User: The target is a DUF488 domain-containing protein from Alphaproteobacteria: MQIVTIGYEGATPEAFDRALLDAGVEMVVDVRAMAISRRKGFAKTALRERLASHGINYLHLKGLGDPKPGREAARAGDFARFQRIFGAHMRTCEALADLAILKDLVARQIIALVCYEANAAECHRTVVARAVASSCDCEIVHLGLSGGARIERRRADHRAGEGLAAA

The starting nanobody is: QVQLQESGGGLVQAGGSLRLSCKASGITSNLLAMTWYRQAPGKERELVALITSSGITHTVDSVKGRFTISRDNVQNTVYLEMNNLKPEDTAVYYCNAIILGINTNYWGQGTQVTVSS

Predicted complex (target, then binder):
Amino acid sequence: MQIVTIGYEGATPEAFDRALLDAGVEMVVDVRAMAISRRKGFAKTALRERLASHGINYLHLKGLGDPKPGREAARAGDFARFQRIFGAHMRTCEALADLAILKDLVARQIIALVCYEANAAECHRTVVARAVASSCDCEIVHLGLSGGARIERRRADHRAGEGLAAA
Amino acid sequence: QVQLQESGGGLVQAGGSLRLSCKASGITSNLLAMTWYRQAPGKERELVALITSSGITHTVDSVKGRFTISRDNVQNTVYLEMNNLKPEDTAVYYCNAIILGINTNYWGQGTQVTVSS
Repeated sequence: MQIVTIGYEGATPEAFDRALLDAGVEMVVDVRAMAISRRKGFAKTALRERLASHGINYLHLKGLGDPKPGREAARAGDFARFQRIFGAHMRTCEALADLAILKDLVARQIIALVCYEANAAECHRTVVARAVASSCDCEIVHLGLSGGARIERRRADHRAGEGLAAA
Repeated sequence: QVQLQESGGGLVQAGGSLRLSCKASGITSNLLAMTWYRQAPGKERELVALITSSGITHTVDSVKGRFTISRDNVQNTVYLEMNNLKPEDTAVYYCNAIILGINTNYWGQGTQVTVSS
């Protein structure tokens, strides 16, 4: 199984959609706290309608969004504070409920997590993708803006059972 | 049209039990989850429990061990078994369906649960 991530920073709608299609994405899960954008084609309704024309489903799981204090911390470059705030958020009822839905979807189809930032490395979508991968044996595929992809290597099959832990 | 009808609310003594039901009709697309929320007077609506289409459940800590969500897939009905009820559980309980589509959240009209001390 795999979970895909993509950010639309600097992307045209056409390049963004092509990357999703080339990766075989069947559903986009929008993990923005607010599904709004000054970029044409990336606000909730425009994005959903355009993806539907490609046969790609859209779902907004706002409980997996970065809360305002976390966004402020990241904007200020305080990544330790961001990690603390978003980590605490991921333990809330709303986040855990949306995470349960996301895990169920990833088990059945190719899902792409969508937010703004081109660089996945410090974005909350990567924290979400890793939360899924720790419990469902998924590879994480980070799509690039230029149509390339970067695969996060799975070293930790933390499901583990088979001969690695003890027997 | 998607319609959700809650039932099973009422007045109950502390320590008592109730079973809420939410019957869904008019679902013509993929149902992703069914959820119970509650809203006490003067408070914001809060999540209580969720069940996914595959049967994965999540229950909030404040009611964990006392409330159980379940689903009858044949009847398209979701239940909330509420045991050891406390006065702080008094609220209007709302059923919510999360359905893939343009409008992803559908709400029932709510059912009142009142727990007397």

Where do they meet?

Advisor: At a helical face of the target running from Cys93 to Arg108, and at neighbouring strands carrying Met27, Asn57 and Leu59. Numbering is sequential along each chain, with no antibody scheme. All structures and outcomes here are computed predictions, untested by experiment.

User: The binder's Gly101, in CDR3, grazes the target's Arg48. How would G101V fare against the starting design?

Advisor: Likely worse. Valine makes no lasting target contact. The loop may need glycine's flexibility, though the contacts don't settle this.

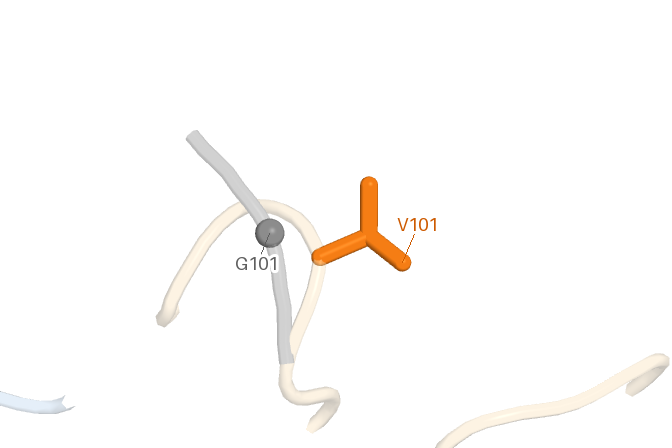
G101V has no target residue near enough to draw; close-ups show old side chains in gray, new ones in orange and target residues in blue. Throughout, dashed lines are the polar contacts of just the one model drawn; some don't hold up in repeat predictions, and the text doesn't count them.

User: Ser53, in CDR2, hydrogen-bonds to the target's Asp104. Does S53L make a better or worse binder?

Advisor: Neither; it is predicted to stay comparable. Leucine only brushes Asp104 and Arg108, so this hydrogen bond seems dispensable.

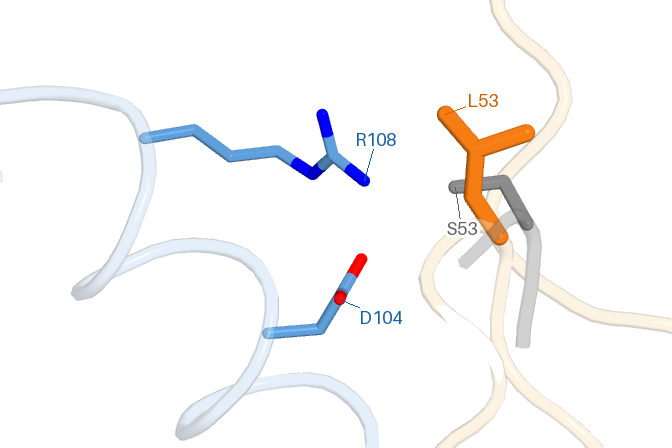
S53L with the target's Asp104 and Arg108.

User: Leu32, in CDR1, rests against the target's Leu59. Is binding worse or better with L32P?

Advisor: Much worse, by prediction. Proline loses steady target contact. The binder's Asn103 reaches Leu59, but its Val60 leaves Cys93 and its Leu100 leaves Asn57. Proline may distort the loop and shift the whole binder.

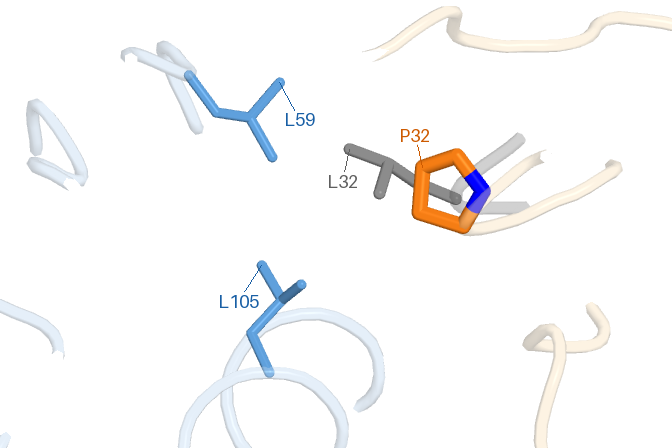
L32P with the target's Leu59 and Leu105.

User: Leu100, in CDR3, lies against the target's Met27 and Asn57. How would L100P fare?

Advisor: Likely worse. Proline keeps Met27 but loses Asn57, although the binder's Thr104 picks up Leu59. The short, rigid ring probably covers these strands less well.

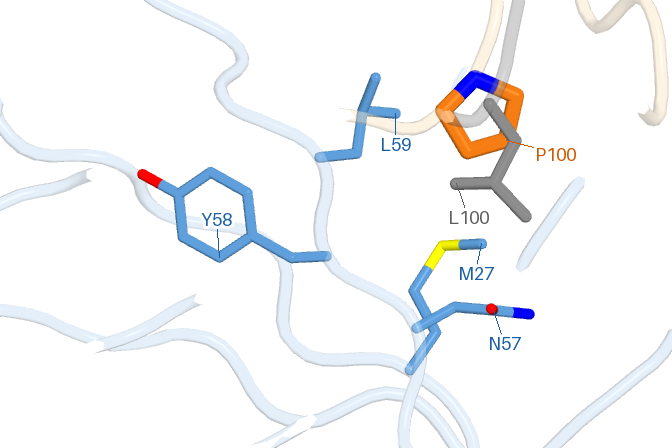
L100P with the target's Met27, Asn57, Tyr58 and Leu59.

User: Does L100F, at that same leucine, make a better or worse binder?

Advisor: A worse one, as modelled. Phenylalanine retains Met27 and Asn57, but the binder's Leu50 loses Ala97. Leucine's shape seems to matter beyond its hydrophobicity.

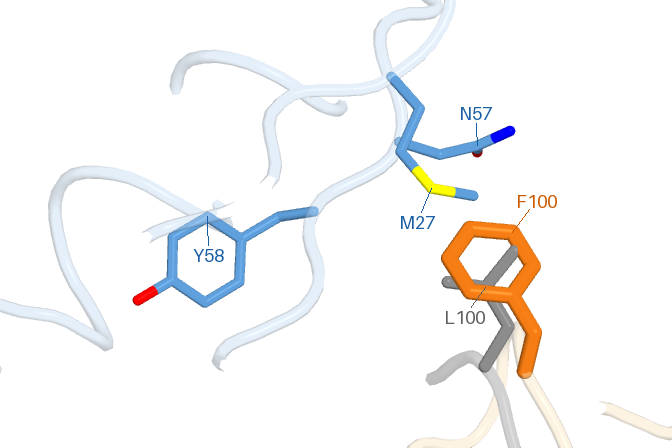
L100F with the target's Met27, Asn57 and Tyr58.

User: Ile56, in CDR2, touches the target's Asp104. Is binding worse or better with I56V?

Advisor: Predicted binding is about unchanged. The shorter valine has no persistent target contact, suggesting that isoleucine's contact contributes little.

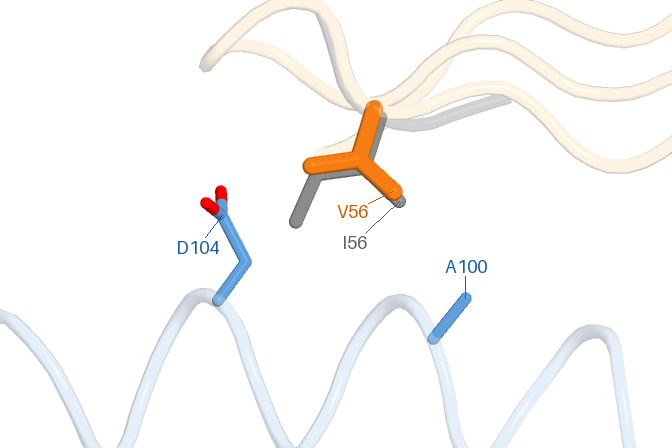
I56V with the target's Ala100 and Asp104.

User: Ser54, in CDR2, also hydrogen-bonds to Asp104. How would S54Q fare?

Advisor: Likely worse. Glutamine lies against the target's Asp104 and Arg108 without that bond. It is probably too long to place its donor where serine's hydroxyl meets the carboxylate.

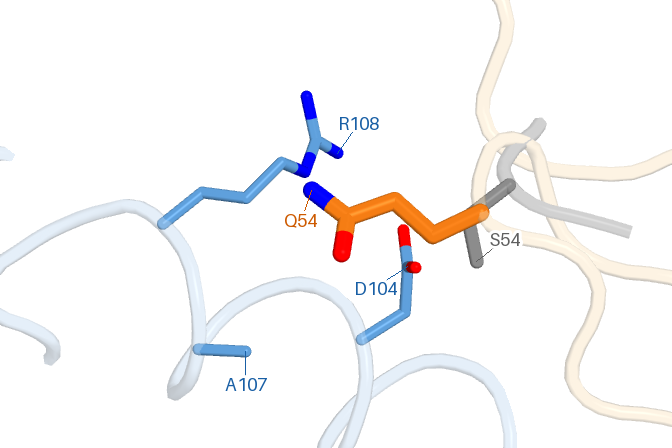
S54Q with the target's Asp104, Ala107 and Arg108.

User: Back at Leu32, which touches the target's Leu59, does L32Q make a better or worse binder?

Advisor: Neither, in the predictions. Glutamine trades Leu59 for a hydrogen bond to the target's Arg108, which may offset the lost hydrophobic contact.

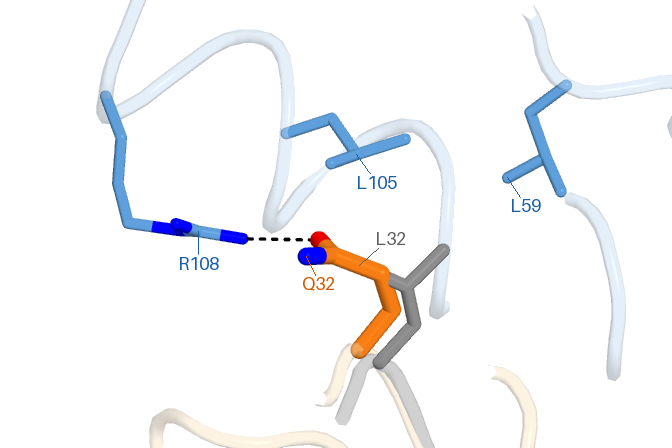
L32Q with the target's Leu59, Leu105 and Arg108.

User: Ile98, in CDR3, only just reaches the target's Ile101. Is binding worse or better with I98F?

Advisor: Better, by prediction, so this becomes the current lead. Phenylalanine settles against the target's Leu59, Leu61 and Ile101, though the binder's Leu47 loses Cys93. The ring probably fills a hydrophobic space that isoleucine leaves open.

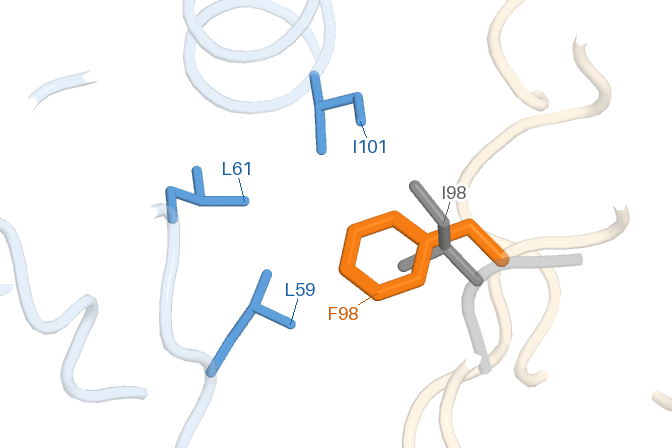
I98F with the target's Leu59, Leu61 and Ile101.

User: Thr52, in CDR2, sits against the target's Ala100, Ile101 and Asp104. How would T52G fare against the current lead, which carries I98F?

Advisor: Likely far worse. The binder has no reliable predicted placement, so new contacts can't be read. Removing the side chain plausibly leaves a gap against the helix and loosens CDR2.

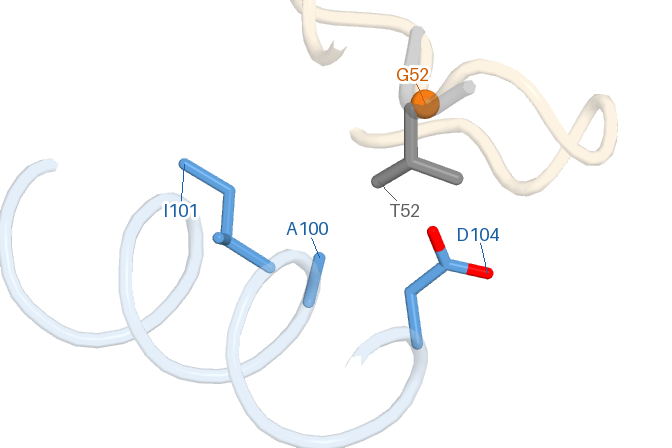
T52G, laid onto the earlier design's pose, with the target's Ala100, Ile101 and Asp104.

User: Does S54R, replacing that serine bonded to Asp104, make a better or worse binder?

Advisor: A much worse one, as modelled. Arginine touches the target's Asp104 and Ala107, but hydrogen-bonds to Asp104 only through the backbone. The binder's Ala33, Thr52 and Phe98 all lose Ile101. Despite the complementary charge, its bulk seems to push the binder off that hydrophobic residue.

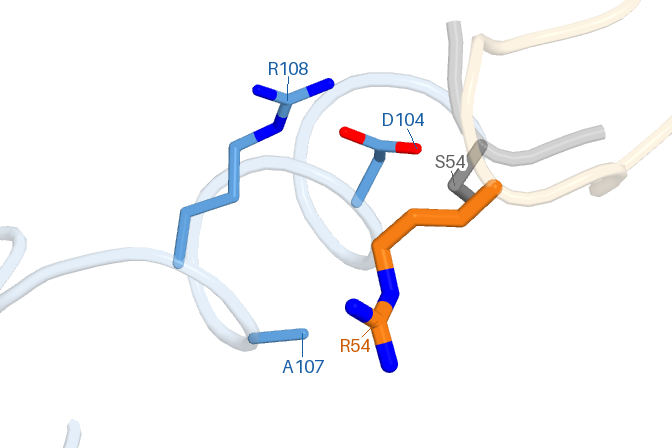
S54R with the target's Asp104, Ala107 and Arg108.

User: His58, in CDR2, contacts the target's Leu96 and Ala97. Is binding worse or better with H58F?

Advisor: Neither; predicted binding is similar. Phenylalanine keeps both and adds Cys93. The binder's Leu32 moves from Leu59 to Ile101 and Leu105, its Ala33 loses Ile101, and its Thr52 loses Ala100 but hydrogen-bonds to Asp104. These gains and losses may cancel.

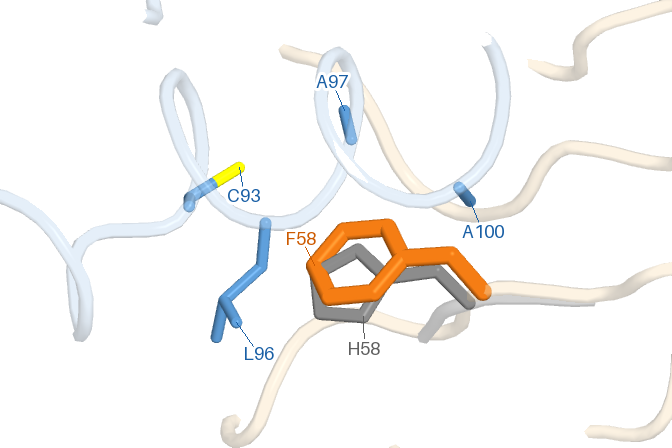
H58F with the target's Cys93, Leu96, Ala97 and Ala100.

User: The current lead still has Leu32 against the target's Leu59. How would L32Y fare?

Advisor: Likely far worse, and no dependable pose emerges. A broad, rigid ring may not fit where leucine and the flexible glutamine do.

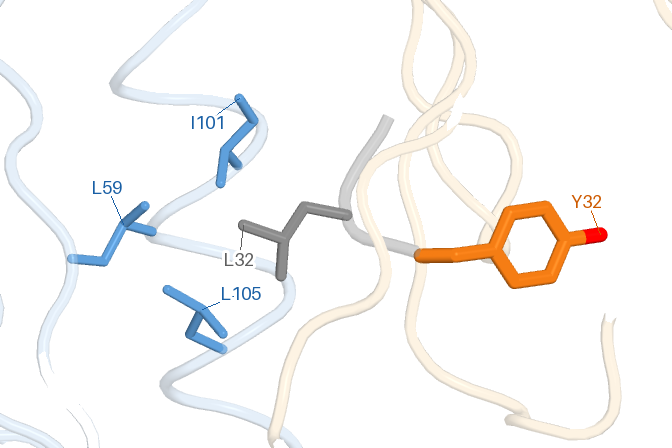
L32Y with the target's Leu59, Ile101 and Leu105.

User: Does L32F, at the same leucine, make a better or worse binder?

Advisor: A far worse one, by prediction, again with uncertain placement. Phenylalanine lacks tyrosine's hydroxyl, so the ring itself is the likely problem.

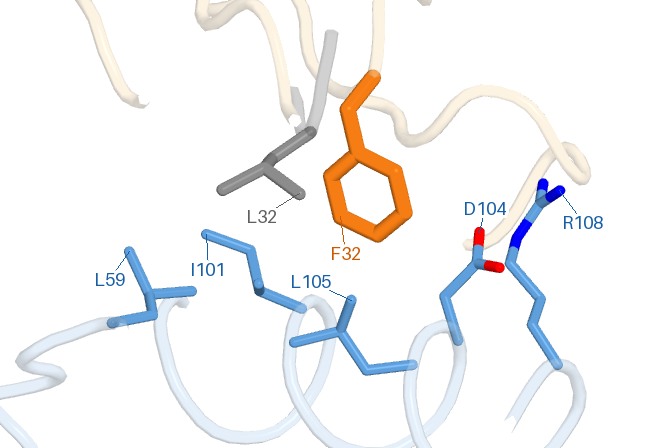
L32F with the target's Leu59, Ile101, Asp104, Leu105 and Arg108.

User: Leu50, in CDR2, leans on the target's Ala97 and Ile101. Is binding worse or better with L50V?

Advisor: Predicted binding stays about level. Valine keeps only Ala97. The binder's Thr52 loses Ile101 and Asp104 and its His58 loses Ala97, while its Leu47 regains Cys93 and its Ile56 reaches Ala100. The interface seems to resettle around the smaller residue.

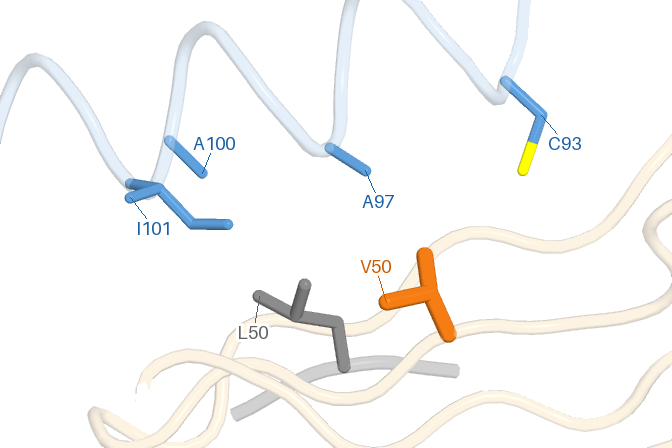
L50V with the target's Cys93, Ala97, Ala100 and Ile101.

User: Ser53 still hydrogen-bonds to the target's Asp104. How would S53P fare?

Advisor: Likely better, and it joins I98F in the current lead. Proline only skims Asp104 and Arg108, but the binder's Thr52 gains a hydrogen bond to Asp104 while losing Ile101, its Leu32 reaches Leu105, and its Ile56 reaches Ala100. Leucine makes similar light contacts here without a gain, so proline probably helps by holding CDR2 in a favorable shape.

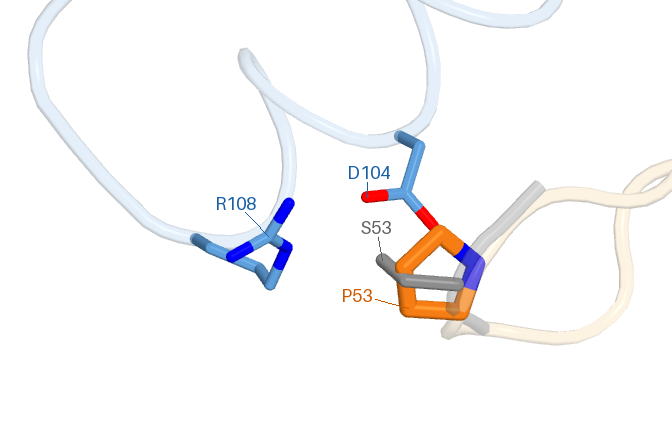
S53P with the target's Asp104 and Arg108.

User: Ser54 now hydrogen-bonds to Asp104 through both backbone and side chain. Does S54Y make a better or worse binder?

Advisor: A far worse one, as modelled. Tyrosine lies against the target's Asp104 and Arg108 with neither bond. The binder's Thr52 loses Ala100, and its Leu100 loses Met27. Like glutamine and arginine, it is probably too large to reproduce serine's close fit.

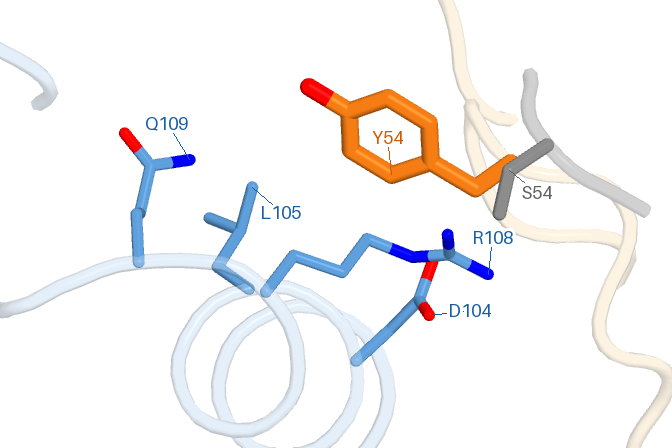
S54Y, with the old binder laid onto the new pose, near the target's Asp104, Leu105, Arg108 and Gln109.

User: Which design is best overall?

Advisor: The one carrying I98F and S53P. It is predicted to be far better than the start, with a confidently modelled interface.

Its sequence is: QVQLQESGGGLVQAGGSLRLSCKASGITSNLLAMTWYRQAPGKERELVALITPSGITHTVDSVKGRFTISRDNVQNTVYLEMNNLKPEDTAVYYCNAFILGINTNYWGQGTQVTVSS

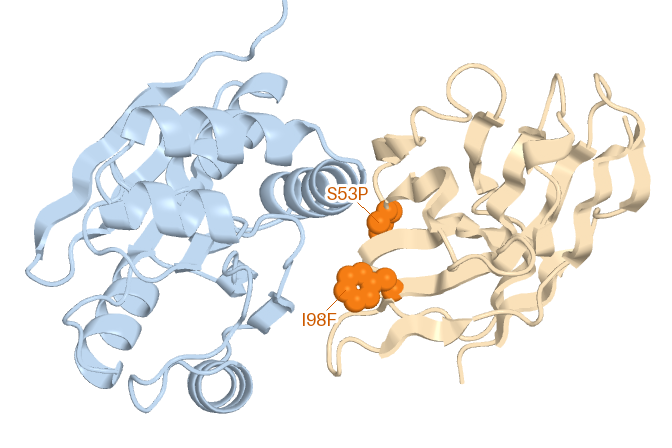
The final complex, with the target pale blue, the binder pale orange and the side chains changed from the start as orange spheres.

User: What does this target want from a binder?

Advisor: The predictions favor hydrophobic cover of the target's Leu59 and Ile101, together with short hydrogen-bond donors at its Asp104. On the binder, that means Phe98 over the hydrophobic patch, Thr52 and Ser54 at the aspartate, and Pro53 between them, probably shaping the loop. They also favor Leu100 against the target's Met27 and Asn57, glycine at binder position 101, and leucine at 32, where glutamine is comparable.

Binder positions 50 and 56 appear to tolerate valine, and 58 phenylalanine, without gain. The predictions argue against aromatic rings or proline at 32, glycine at 52, large side chains at 54, proline or phenylalanine at 100, and valine at 101.